# Mutations in a nanobody designed against a bacterial DUF2283 domain

A tyrosine stood in the middle of the site on the target, a bacterial DUF2283 domain-containing protein, with an aspartate and a glutamate on nearby strands. The binder was a 124-residue nanobody, numbered sequentially along its chain. All structures and outcomes were predicted computationally, and none was tested experimentally.

Target sequence: MNISYDKQADAMYIRFQEDKVEKTIKIQEGIIIDINSNGNLLGIELLDVSLKMPLESLSHIGFDFPIEKHKTLTSA

Starting nanobody: QVQLQESGGGLVQPGGSLRLSCAASGRTSGASGMGWFRQAPGKGREFVASISIIRGLIDYTDSVKGRFTISRDNAKNTMYLQMNNLKPEDTATYYCARLTYIAVGNGIPEADHWGQGTQVTVSS

Predicted structure:
Amino acid sequence: MNISYDKQADAMYIRFQEDKVEKTIKIQEGIIIDINSNGNLLGIELLDVSLKMPLESLSHIGFDFPIEKHKTLTSA
Amino acid sequence: QVQLQESGGGLVQPGGSLRLSCAASGRTSGASGMGWFRQAPGKGREFVASISIIRGLIDYTDSVKGRFTISRDNAKNTMYLQMNNLKPEDTATYYCARLTYIAVGNGIPEADHWGQGTQVTVSS
Repeated sequence: MNISYDKQADAMYIRFQEDKVEKTIKIQEGIIIDINSNGNLLGIELLDVSLKMPLESLSHIGFDFPIEKHKTLTSA
Repeated sequence: QVQLQESGGGLVQPGGSLRLSCAASGRTSGASGMGWFRQAPGKGREFVASISIIRGLIDYTDSVKGRFTISRDNAKNTMYLQMNNLKPEDTATYYCARLTYIAVGNGIPEADHWGQGTQVTVSS
């Protein structure tokens, strides 16, 4: 999972997986989702992010996984 | 608050090339991307191409695929449209637009700001 923030645009994109975007859906102003041909979620675009949340909350990310495997997921 | 300034239009022969530029200034928040639209005399404004700021999406209307290339310089907040193999039917006023929604599939792009337009004329 990759989270990108563009400070100039005040826009965020949460990418859950890489695939070709088949369709976009506007949920409401400033909240848009991308889906693939199988209907799976690829990402979420948020506009005007600083109006929706404190930007300080982006300085720390917690993962709460109920995962039984030997390792947590680690990605670059 | 948002200003969009197009440049690069002109008169060109069929088969020729032009590169349009759109410089955006002022408030930049609230944009999903930028796009190009065109309007021929006596016709409605039609979508040409769009580019997202952060999603890595580029889209074109079918009639320009393979001939036009949209790109963006993030550092300069400037969008470009490279138009190759121009045809008389490409003659129109080309408008830069700031998009609040970039559609893929069945959606229609939504714009909240427009430039003044730049004329592209393709004739022999």

Initially, the binder's CDR1 loop touched target Gln8, Ala9, Glu45, Leu47 and Asp48. CDR2 lay over the tyrosine, target Tyr13, and its neighbours, while CDR3 met target Val21, Thr24, Lys26 and Ile32. Each mutant was built from, and compared with, the best design so far, called the parent sequence. All mutations were in the binder.

## 1. Ser32Gly/Arg55Asn/Leu57Phe

Per the model, Ser32Gly/Arg55Asn/Leu57Phe moved binding neither up nor down. Gly32 lacked the serine's hydrogen bond to target Glu45. Asn55 still lay against target Tyr13, but replaced the arginine's salt bridges to target Asp34 and Glu45 with hydrogen bonds. Phe57 kept target Val21 and also reached target Leu42, and binder Asn106 gained contact with target Lys23 and Thr24. Gains may have offset losses, and the parent sequence was retained.

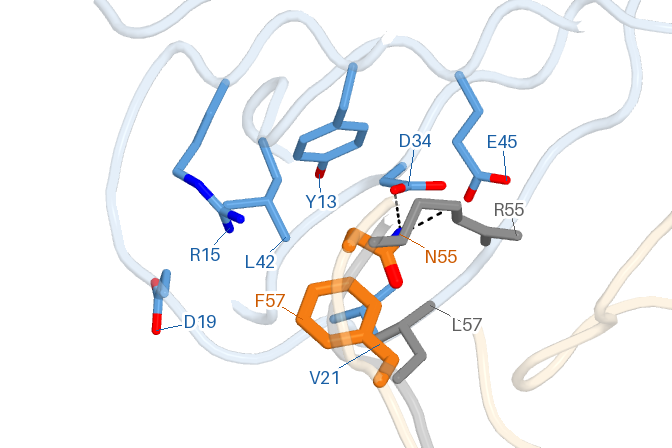
Arg55Asn and Leu57Phe near target Tyr13, Val21, Asp34, Leu42 and Glu45, with old side chains gray, new ones orange and target residues blue. Each close-up shows one of several predicted models, with close polar atoms joined by dashes; the description keeps to bonds found in a majority of the models.

## 2. Thr28Glu/Ala31Ile

Predicted binding rose with Thr28Glu/Ala31Ile. Glu28 gave up the threonine's hydrogen bond to the backbone of target Gln8, and Ile31, like the alanine, only grazed target Leu47. Elsewhere, the backbone of binder Arg55 gained a hydrogen bond to target Arg15. Contacts at the mutated positions did not explain the improvement. This mutant became the parent sequence.

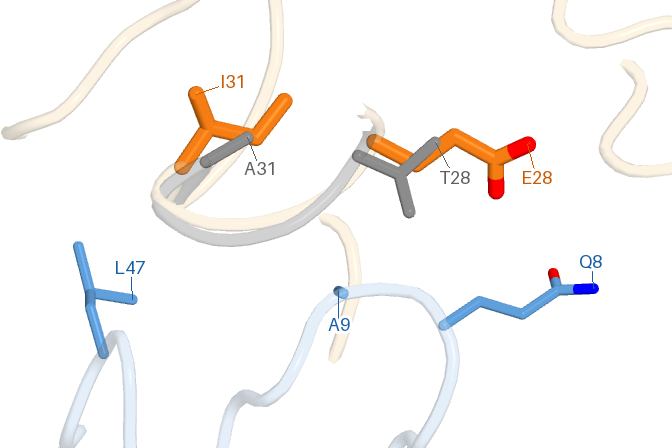
Thr28Glu and Ala31Ile beside target Gln8, Ala9 and Leu47.

## 3. Ser29Gly/Gly30Leu/Ile54Glu

For Ser29Gly/Gly30Leu/Ile54Glu, the computed call was much worse, and no reliable complex emerged. Ser29 had been peripheral, but the backbone of Gly30 had hydrogen-bonded to target Ala9 and Asp48. Ile54 had covered target Ser4, Tyr5, Asp6, Ala11, Met12 and Tyr13. Glutamate there would bury a negative charge beside target Asp6, although crowding by Leu30 was also a possible cause.

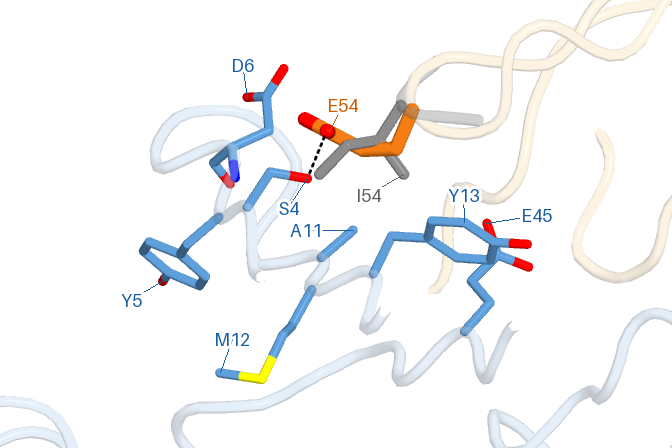
Ile54Glu among target Asp6, Ala11, Met12, Tyr13 and Glu45.

## 4. Ile31Leu/Ala103Ser/Val104Thr

The Ile31Leu/Ala103Ser/Val104Thr change seemed to hurt predicted binding severely, leaving the pose uncertain. Ile31 and Ala103 had made only glancing contacts. Val104 had rested against target Val21 and Thr24, with its backbone hydrogen-bonded to the latter. Threonine has a similar shape but puts a hydroxyl in place of a methyl group, which may have suited that nonpolar contact poorly.

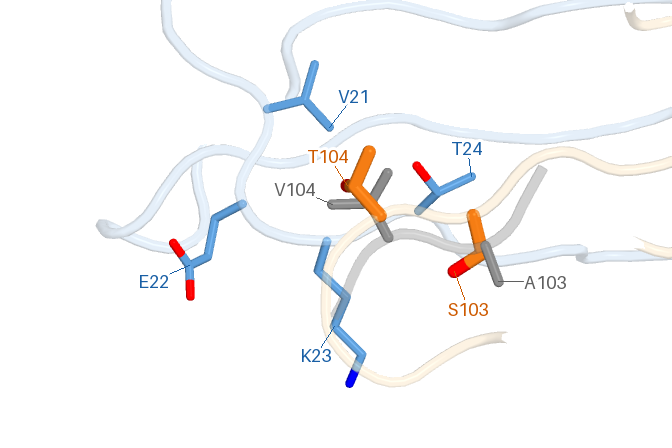
Val104Thr and Ala103Ser along target Val21, Glu22, Lys23 and Thr24.

## 5. Glu28Thr/Arg55Lys/Val104Pro

The Glu28Thr/Arg55Lys/Val104Pro mutant was predicted to be an improved binder. Restoring Thr28 recovered the hydrogen bond to target Gln8. Lys55 preserved the salt bridges to target Asp34 and Glu45 and added close packing against Asp34, perhaps because its smaller charged tip fitted well there.

Pro104, which has no backbone NH, lost the valine's hydrogen bonding to target Thr24 but stayed against it. Binder Gly30 also lost its backbone bond to target Ala9. No single mutation could be credited, and all three entered the parent sequence.

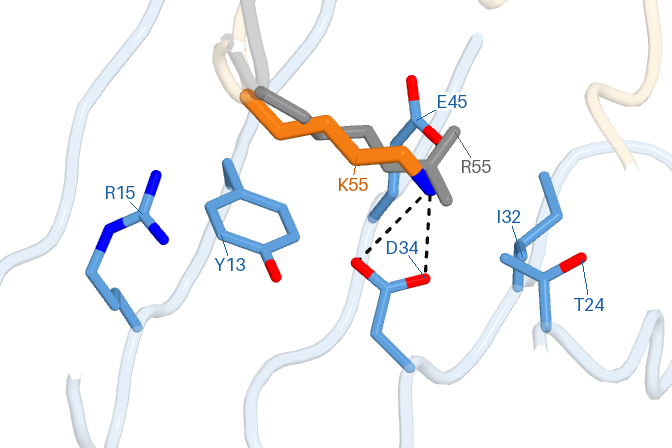
Arg55Lys near target Tyr13, Arg15, Asp34 and Glu45.

## 6. Ser32Ile/Ile54Arg/Tyr101Thr

After Ser32Ile/Ile54Arg/Tyr101Thr, modelled binding moved sharply downward, with no dependable placement of the binder. Isoleucine could not reproduce the Ser32 hydrogen bond to target Glu45, and arginine brought a long, charged chain to the patch Ile54 had covered. Tyr101 had hydrogen-bonded to target Thr24 and lain across target Lys26 and Ile32, a span probably beyond threonine's reach.

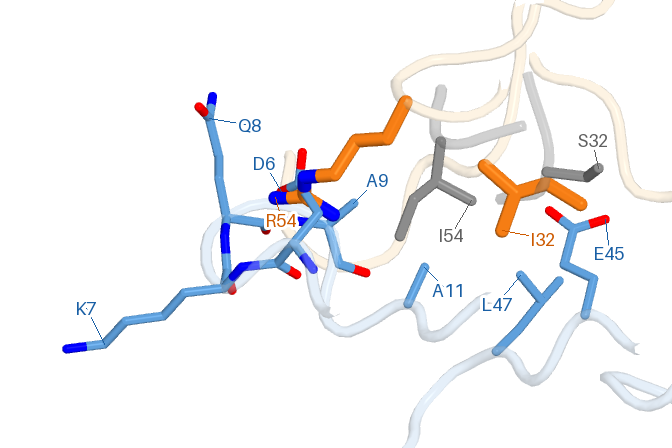
Ile54Arg and Ser32Ile, laid onto the parent's pose, near target Asp6, Ala11, Glu45 and Leu47.

## 7. Gly30Ser/Lys55Arg/Leu57His

Predicted binding dropped steeply with Gly30Ser/Lys55Arg/Leu57His, and the complex could not be modelled with confidence. Arginine at 55 had served in earlier parents, making it a less likely cause. Serine added a side chain where the Gly30 backbone met target Asp48, and histidine made the Leu57 contact with target Val21 more polar. Either could have contributed.

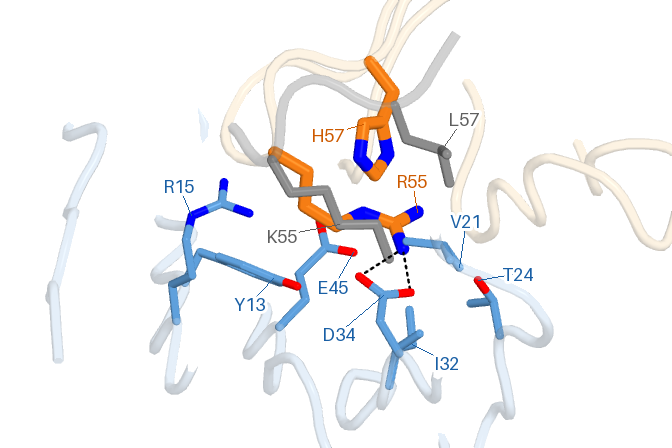
Lys55Arg and Leu57His near target Tyr13, Val21, Asp34 and Glu45.

## 8. Ile102Phe/Ala103Ser/Ile108Lys

The model's call on Ile102Phe/Ala103Ser/Ile108Lys was better binding. Whereas Ala103 had only brushed target Thr24, Ser103 settled against it and hydrogen-bonded to its backbone. Phe102 kept the isoleucine's backbone bond to the same residue, and position 108 had no stable target contact before or after.

Binder Tyr101 also reached target Ile25, and Pro104 shifted from target Thr24 to Val21 and Lys23. CDR3 may thus have fitted this strand more closely, although serine alone was not shown to be responsible and had also appeared in mutant 4. All three mutations were carried forward.

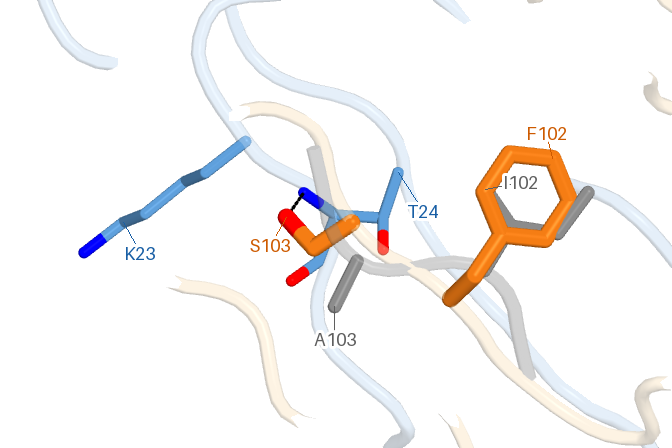
Ala103Ser and Ile102Phe beside target Lys23 and Thr24.

## 9. Ile54Arg/Tyr101Gly/Ser103Ala

Ile54Arg/Tyr101Gly/Ser103Ala appeared very damaging in the prediction, which gave no trustworthy pose. Glycine removed the ring that had spanned target Thr24, Ile25, Lys26 and Ile32, and alanine removed the hydroxyl bonded to Thr24. As in mutant 6, positions 54 and 101 changed together, so their effects could not be separated.

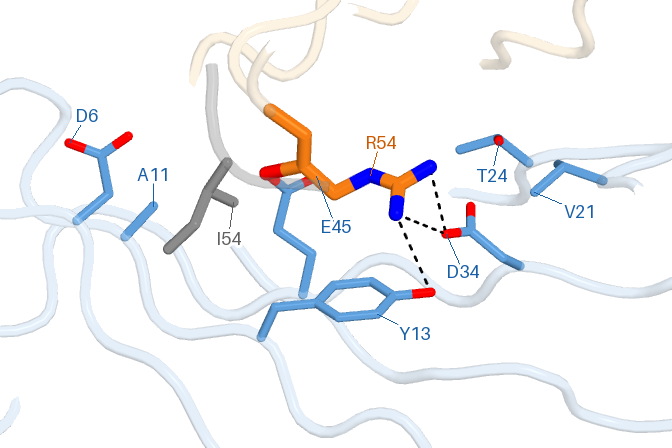
Ile54Arg near target Asp6, Ala11, Tyr13, Asp34 and Glu45.

## 10. Leu57Met/Ser103Thr

Leu57Met/Ser103Thr yielded a strongly impaired binder in the model. Met57 still touched target Val21, but Thr103 lost the serine's hydrogen bond and made little contact with target Thr24. Binder Tyr101 also lost its bond to the Thr24 side chain. Threonine's extra methyl group may have unsettled CDR3, and a new hydrogen bond from binder Ser29 to target Asp48 did not compensate.

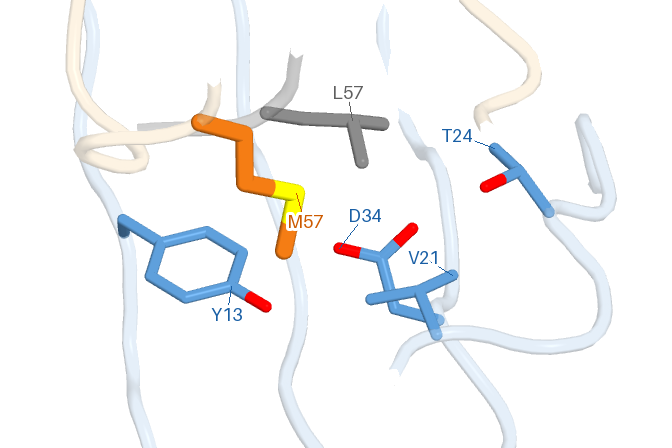
Leu57Met near target Tyr13, Val21, Thr24 and Asp34.

## 11. Gly30Ser/Ser32Val/Ile53Thr

According to the model, Gly30Ser/Ser32Val/Ile53Thr sent binding far downward, without a well-defined complex. Ile53 had only skimmed target Asp6 and Ala9. Valine offered no hydroxyl for target Glu45, but neither had glycine in mutant 1, so crowding at 32 or the loss of Gly30 seemed likelier explanations than the missing bond.

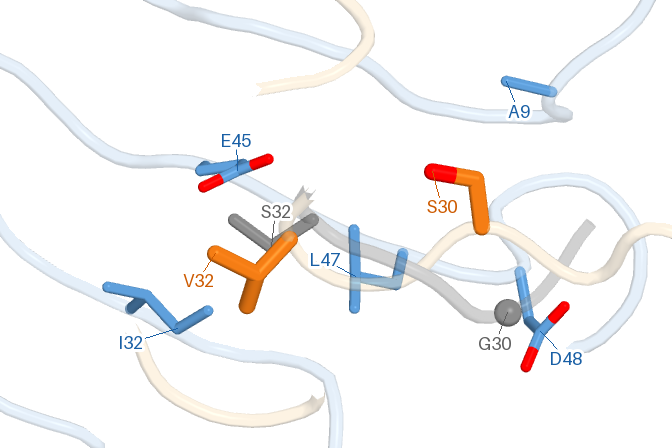
Ser32Val and Gly30Ser, laid onto the parent's pose, near target Ala9, Glu45, Leu47 and Asp48.

## 12. Ser29Asp/Gly30Gln/Ser32Gly

Given Ser29Asp/Gly30Gln/Ser32Gly, expected binding fell heavily and the pose became unreliable. Gly32 had been tolerated in mutant 1, which pointed toward the other mutations. Asp29 could have been repelled by target Asp10 and Asp48, while Gln30 added bulk where the binder backbone had approached Asp48.

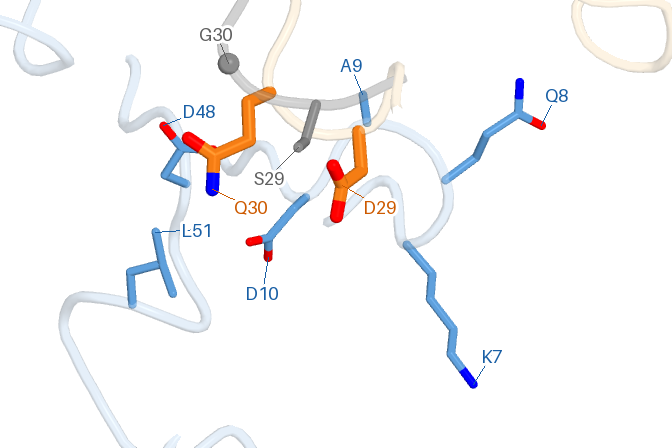
Ser29Asp and Gly30Gln, laid onto the parent's pose, near target Gln8, Ala9, Asp10 and Asp48.

## 13. Ile31Arg/Ile54Ser/Leu57Ile

The predicted call for Ile31Arg/Ile54Ser/Leu57Ile was far worse, with no credible bound arrangement. Ile31 had made little contact, and Ile57 kept a hydrophobic side chain for target Val21. Serine, however, would cover much less of the target surface around Ala11 and Tyr13 than Ile54. Together with the glutamate and arginine mutants, this suggested a need for nonpolar bulk at 54.

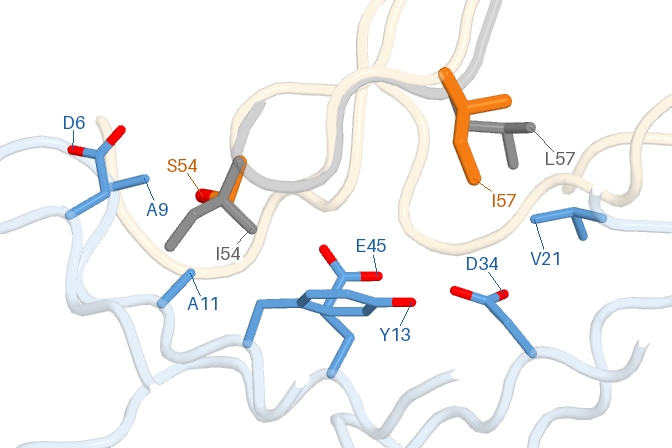
Ile54Ser and Leu57Ile near target Asp6, Ala11, Tyr13 and Val21.

## 14. Lys55Phe/Thr100Leu/Tyr101Gly

The Lys55Phe/Thr100Leu/Tyr101Gly change seemed to hurt greatly, and the model found no convincing complex. Phenylalanine offered neither charge nor hydrogen bonds to target Asp34 and Glu45. Thr100 had lain only loosely against target Ile32 and Leu47, but Gly101 again stripped CDR3 of its broadest contact.

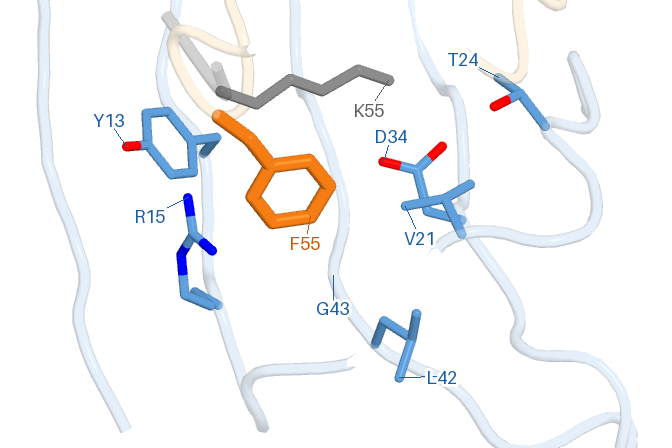
Lys55Phe near target Tyr13, Arg15, Asp34 and Leu42.

## 15. Ser29Thr/Ile53Phe/Ser103Asp

Ser29Thr/Ile53Phe/Ser103Asp gave a markedly impaired binder by prediction. Thr29 moved closer to target Ala9 and Asp10, and Asp103 kept the hydrogen bond to the target Thr24 backbone. Phe53 lost the isoleucine's faint contacts, while binder Ile54 left target Ala11 and Lys55 lost its backbone bond to target Arg15. CDR2 may have shifted, though these modest changes did not fully explain so large a decline.

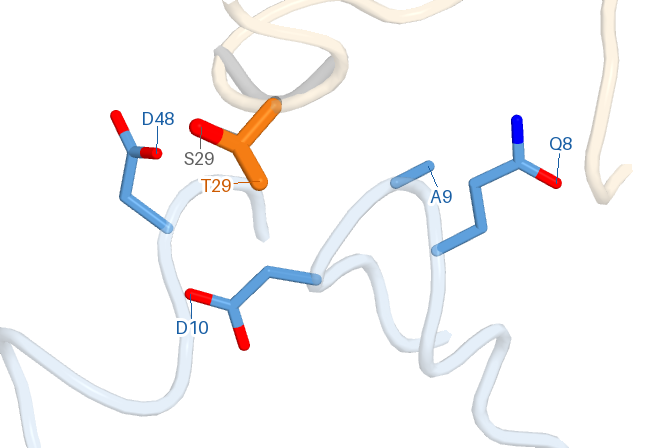
Ser29Thr beside target Gln8, Ala9, Asp10 and Asp48.

## 16. Ser29Trp/Ser103Ala

Computed binding moved well downward after Ser29Trp/Ser103Ala. Trp29 lay against target Ala9, but Ala103 no longer held target Thr24. Binder Tyr101 and Phe102 also lost hydrogen bonds to that residue, suggesting that Ser103 had supported its neighbours. Earlier parents had tolerated Ala103, however, so the bulky tryptophan may have shared responsibility.

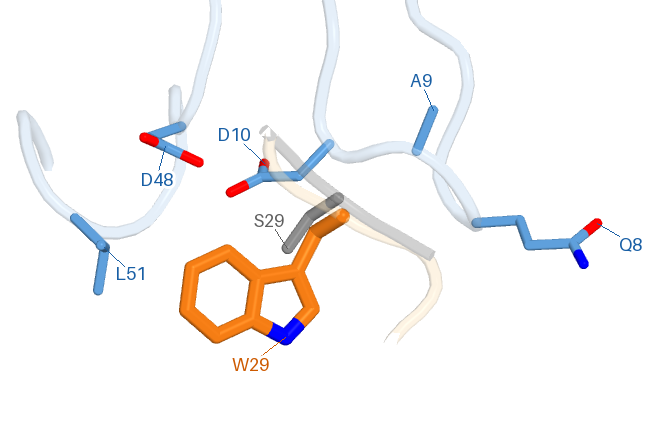
Ser29Trp near target Gln8, Ala9, Asp10, Asp48 and Leu51.

## 17. Ile31Pro/Ser32Gln/Tyr101Val

Modelled binding dropped severely with Ile31Pro/Ser32Gln/Tyr101Val, and the binder's position was unresolved. Proline could have distorted CDR1, and glutamine was much longer than the serine that had fitted against target Glu45 and Leu47. Valine lacked both the ring and the hydroxyl with which Tyr101 had engaged the target's Thr24 strand.

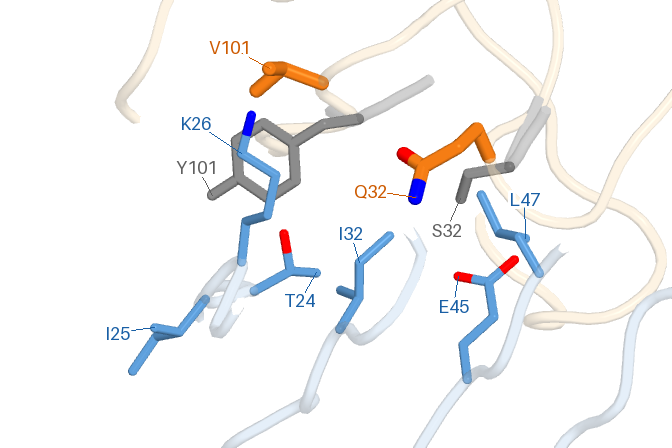
Tyr101Val and Ser32Gln, laid onto the parent's pose, near target Thr24, Lys26, Ile32, Glu45 and Leu47.

## 18. Thr28His/Ser29Tyr/Lys55Tyr

For Thr28His/Ser29Tyr/Lys55Tyr, the prediction was much worse binding, with no secure pose. The mutations put rings in place of the small CDR1 residues beside target Gln8, where Thr28 had formed a hydrogen bond. Tyr55 could still donate a hydrogen bond, but it was uncharged and perhaps too large to fit by target Asp34 and Glu45.

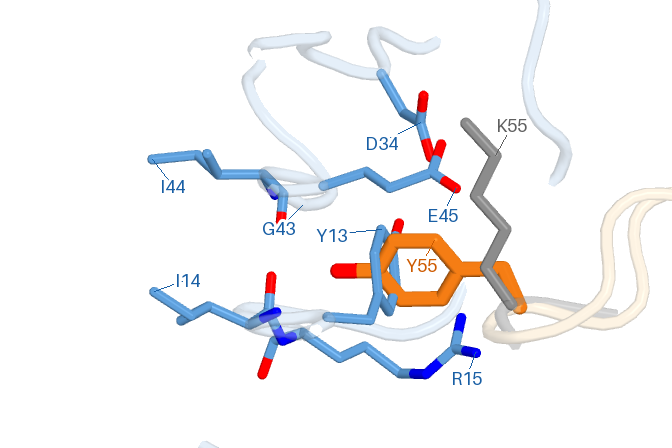
Lys55Tyr, laid onto the parent's pose, near target Tyr13, Arg15, Asp34 and Glu45.

## 19. Gly30Ala/Lys55Leu

Gly30Ala/Lys55Leu seemed to do major harm to predicted binding, leaving no reliable complex. Leucine could not pair with target Asp34 and Glu45, as arginine, lysine and asparagine had. Alanine added only a methyl group near target Asp48, but Gly30 may have allowed a close approach or backbone shape unavailable to other residues.

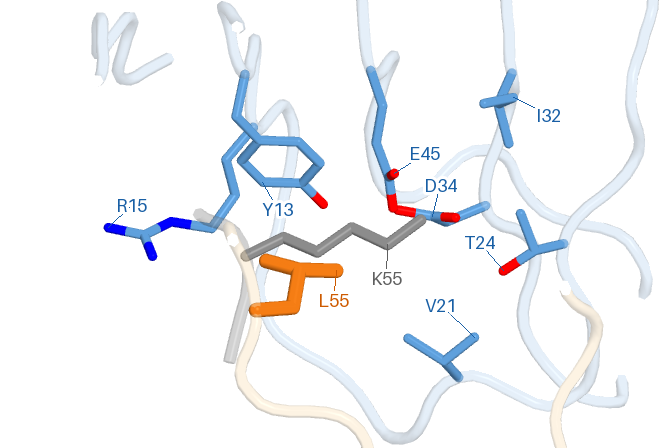
Lys55Leu near target Tyr13, Arg15, Asp34 and Glu45.

## The best design and what the target favored

Mutant 8 was the best design overall, with a confidently modelled interface and far better predicted binding than the start. It carried Ala31Ile/Arg55Lys/Ile102Phe/Ala103Ser/Val104Pro/Ile108Lys.

Final nanobody: QVQLQESGGGLVQPGGSLRLSCAASGRTSGISGMGWFRQAPGKGREFVASISIIKGLIDYTDSVKGRFTISRDNAKNTMYLQMNNLKPEDTATYYCARLTYFSPGNGKPEADHWGQGTQVTVSS

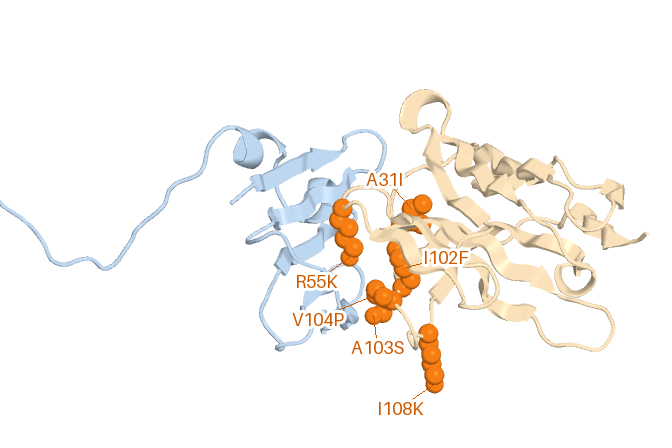
The final complex, with the target pale blue, the binder pale orange and side chains that differ from the start as orange spheres.

Because mutations always came in groups, the preferences at individual positions remained inferences. In CDR2, the predictions favored hydrophobic Ile54 on the surface around target Ala11 and Tyr13, with Leu57 against target Val21. Position 55 appeared to need a polar partner for target Asp34 and Glu45, with lysine in the best design and arginine or asparagine workable in earlier backgrounds.

In CDR3, they favored aromatic Tyr101 across target Thr24, Ile25, Lys26 and Ile32, a small Ser103 hydrogen-bonded to the Thr24 backbone, and nonpolar Pro104 against target Val21 and Lys23. Binder Glu110 supplied a salt bridge to target Lys26. In CDR1, they favored small residues: Thr28 by target Gln8, Ser29 and Gly30 by target Asp48, and Ser32 by target Glu45.

The predictions argued against any side chain at binder position 30, larger residues at 29 or 32, charged or small polar residues at 54, hydrophobic or aromatic residues at 55, and loss of the ring at 101.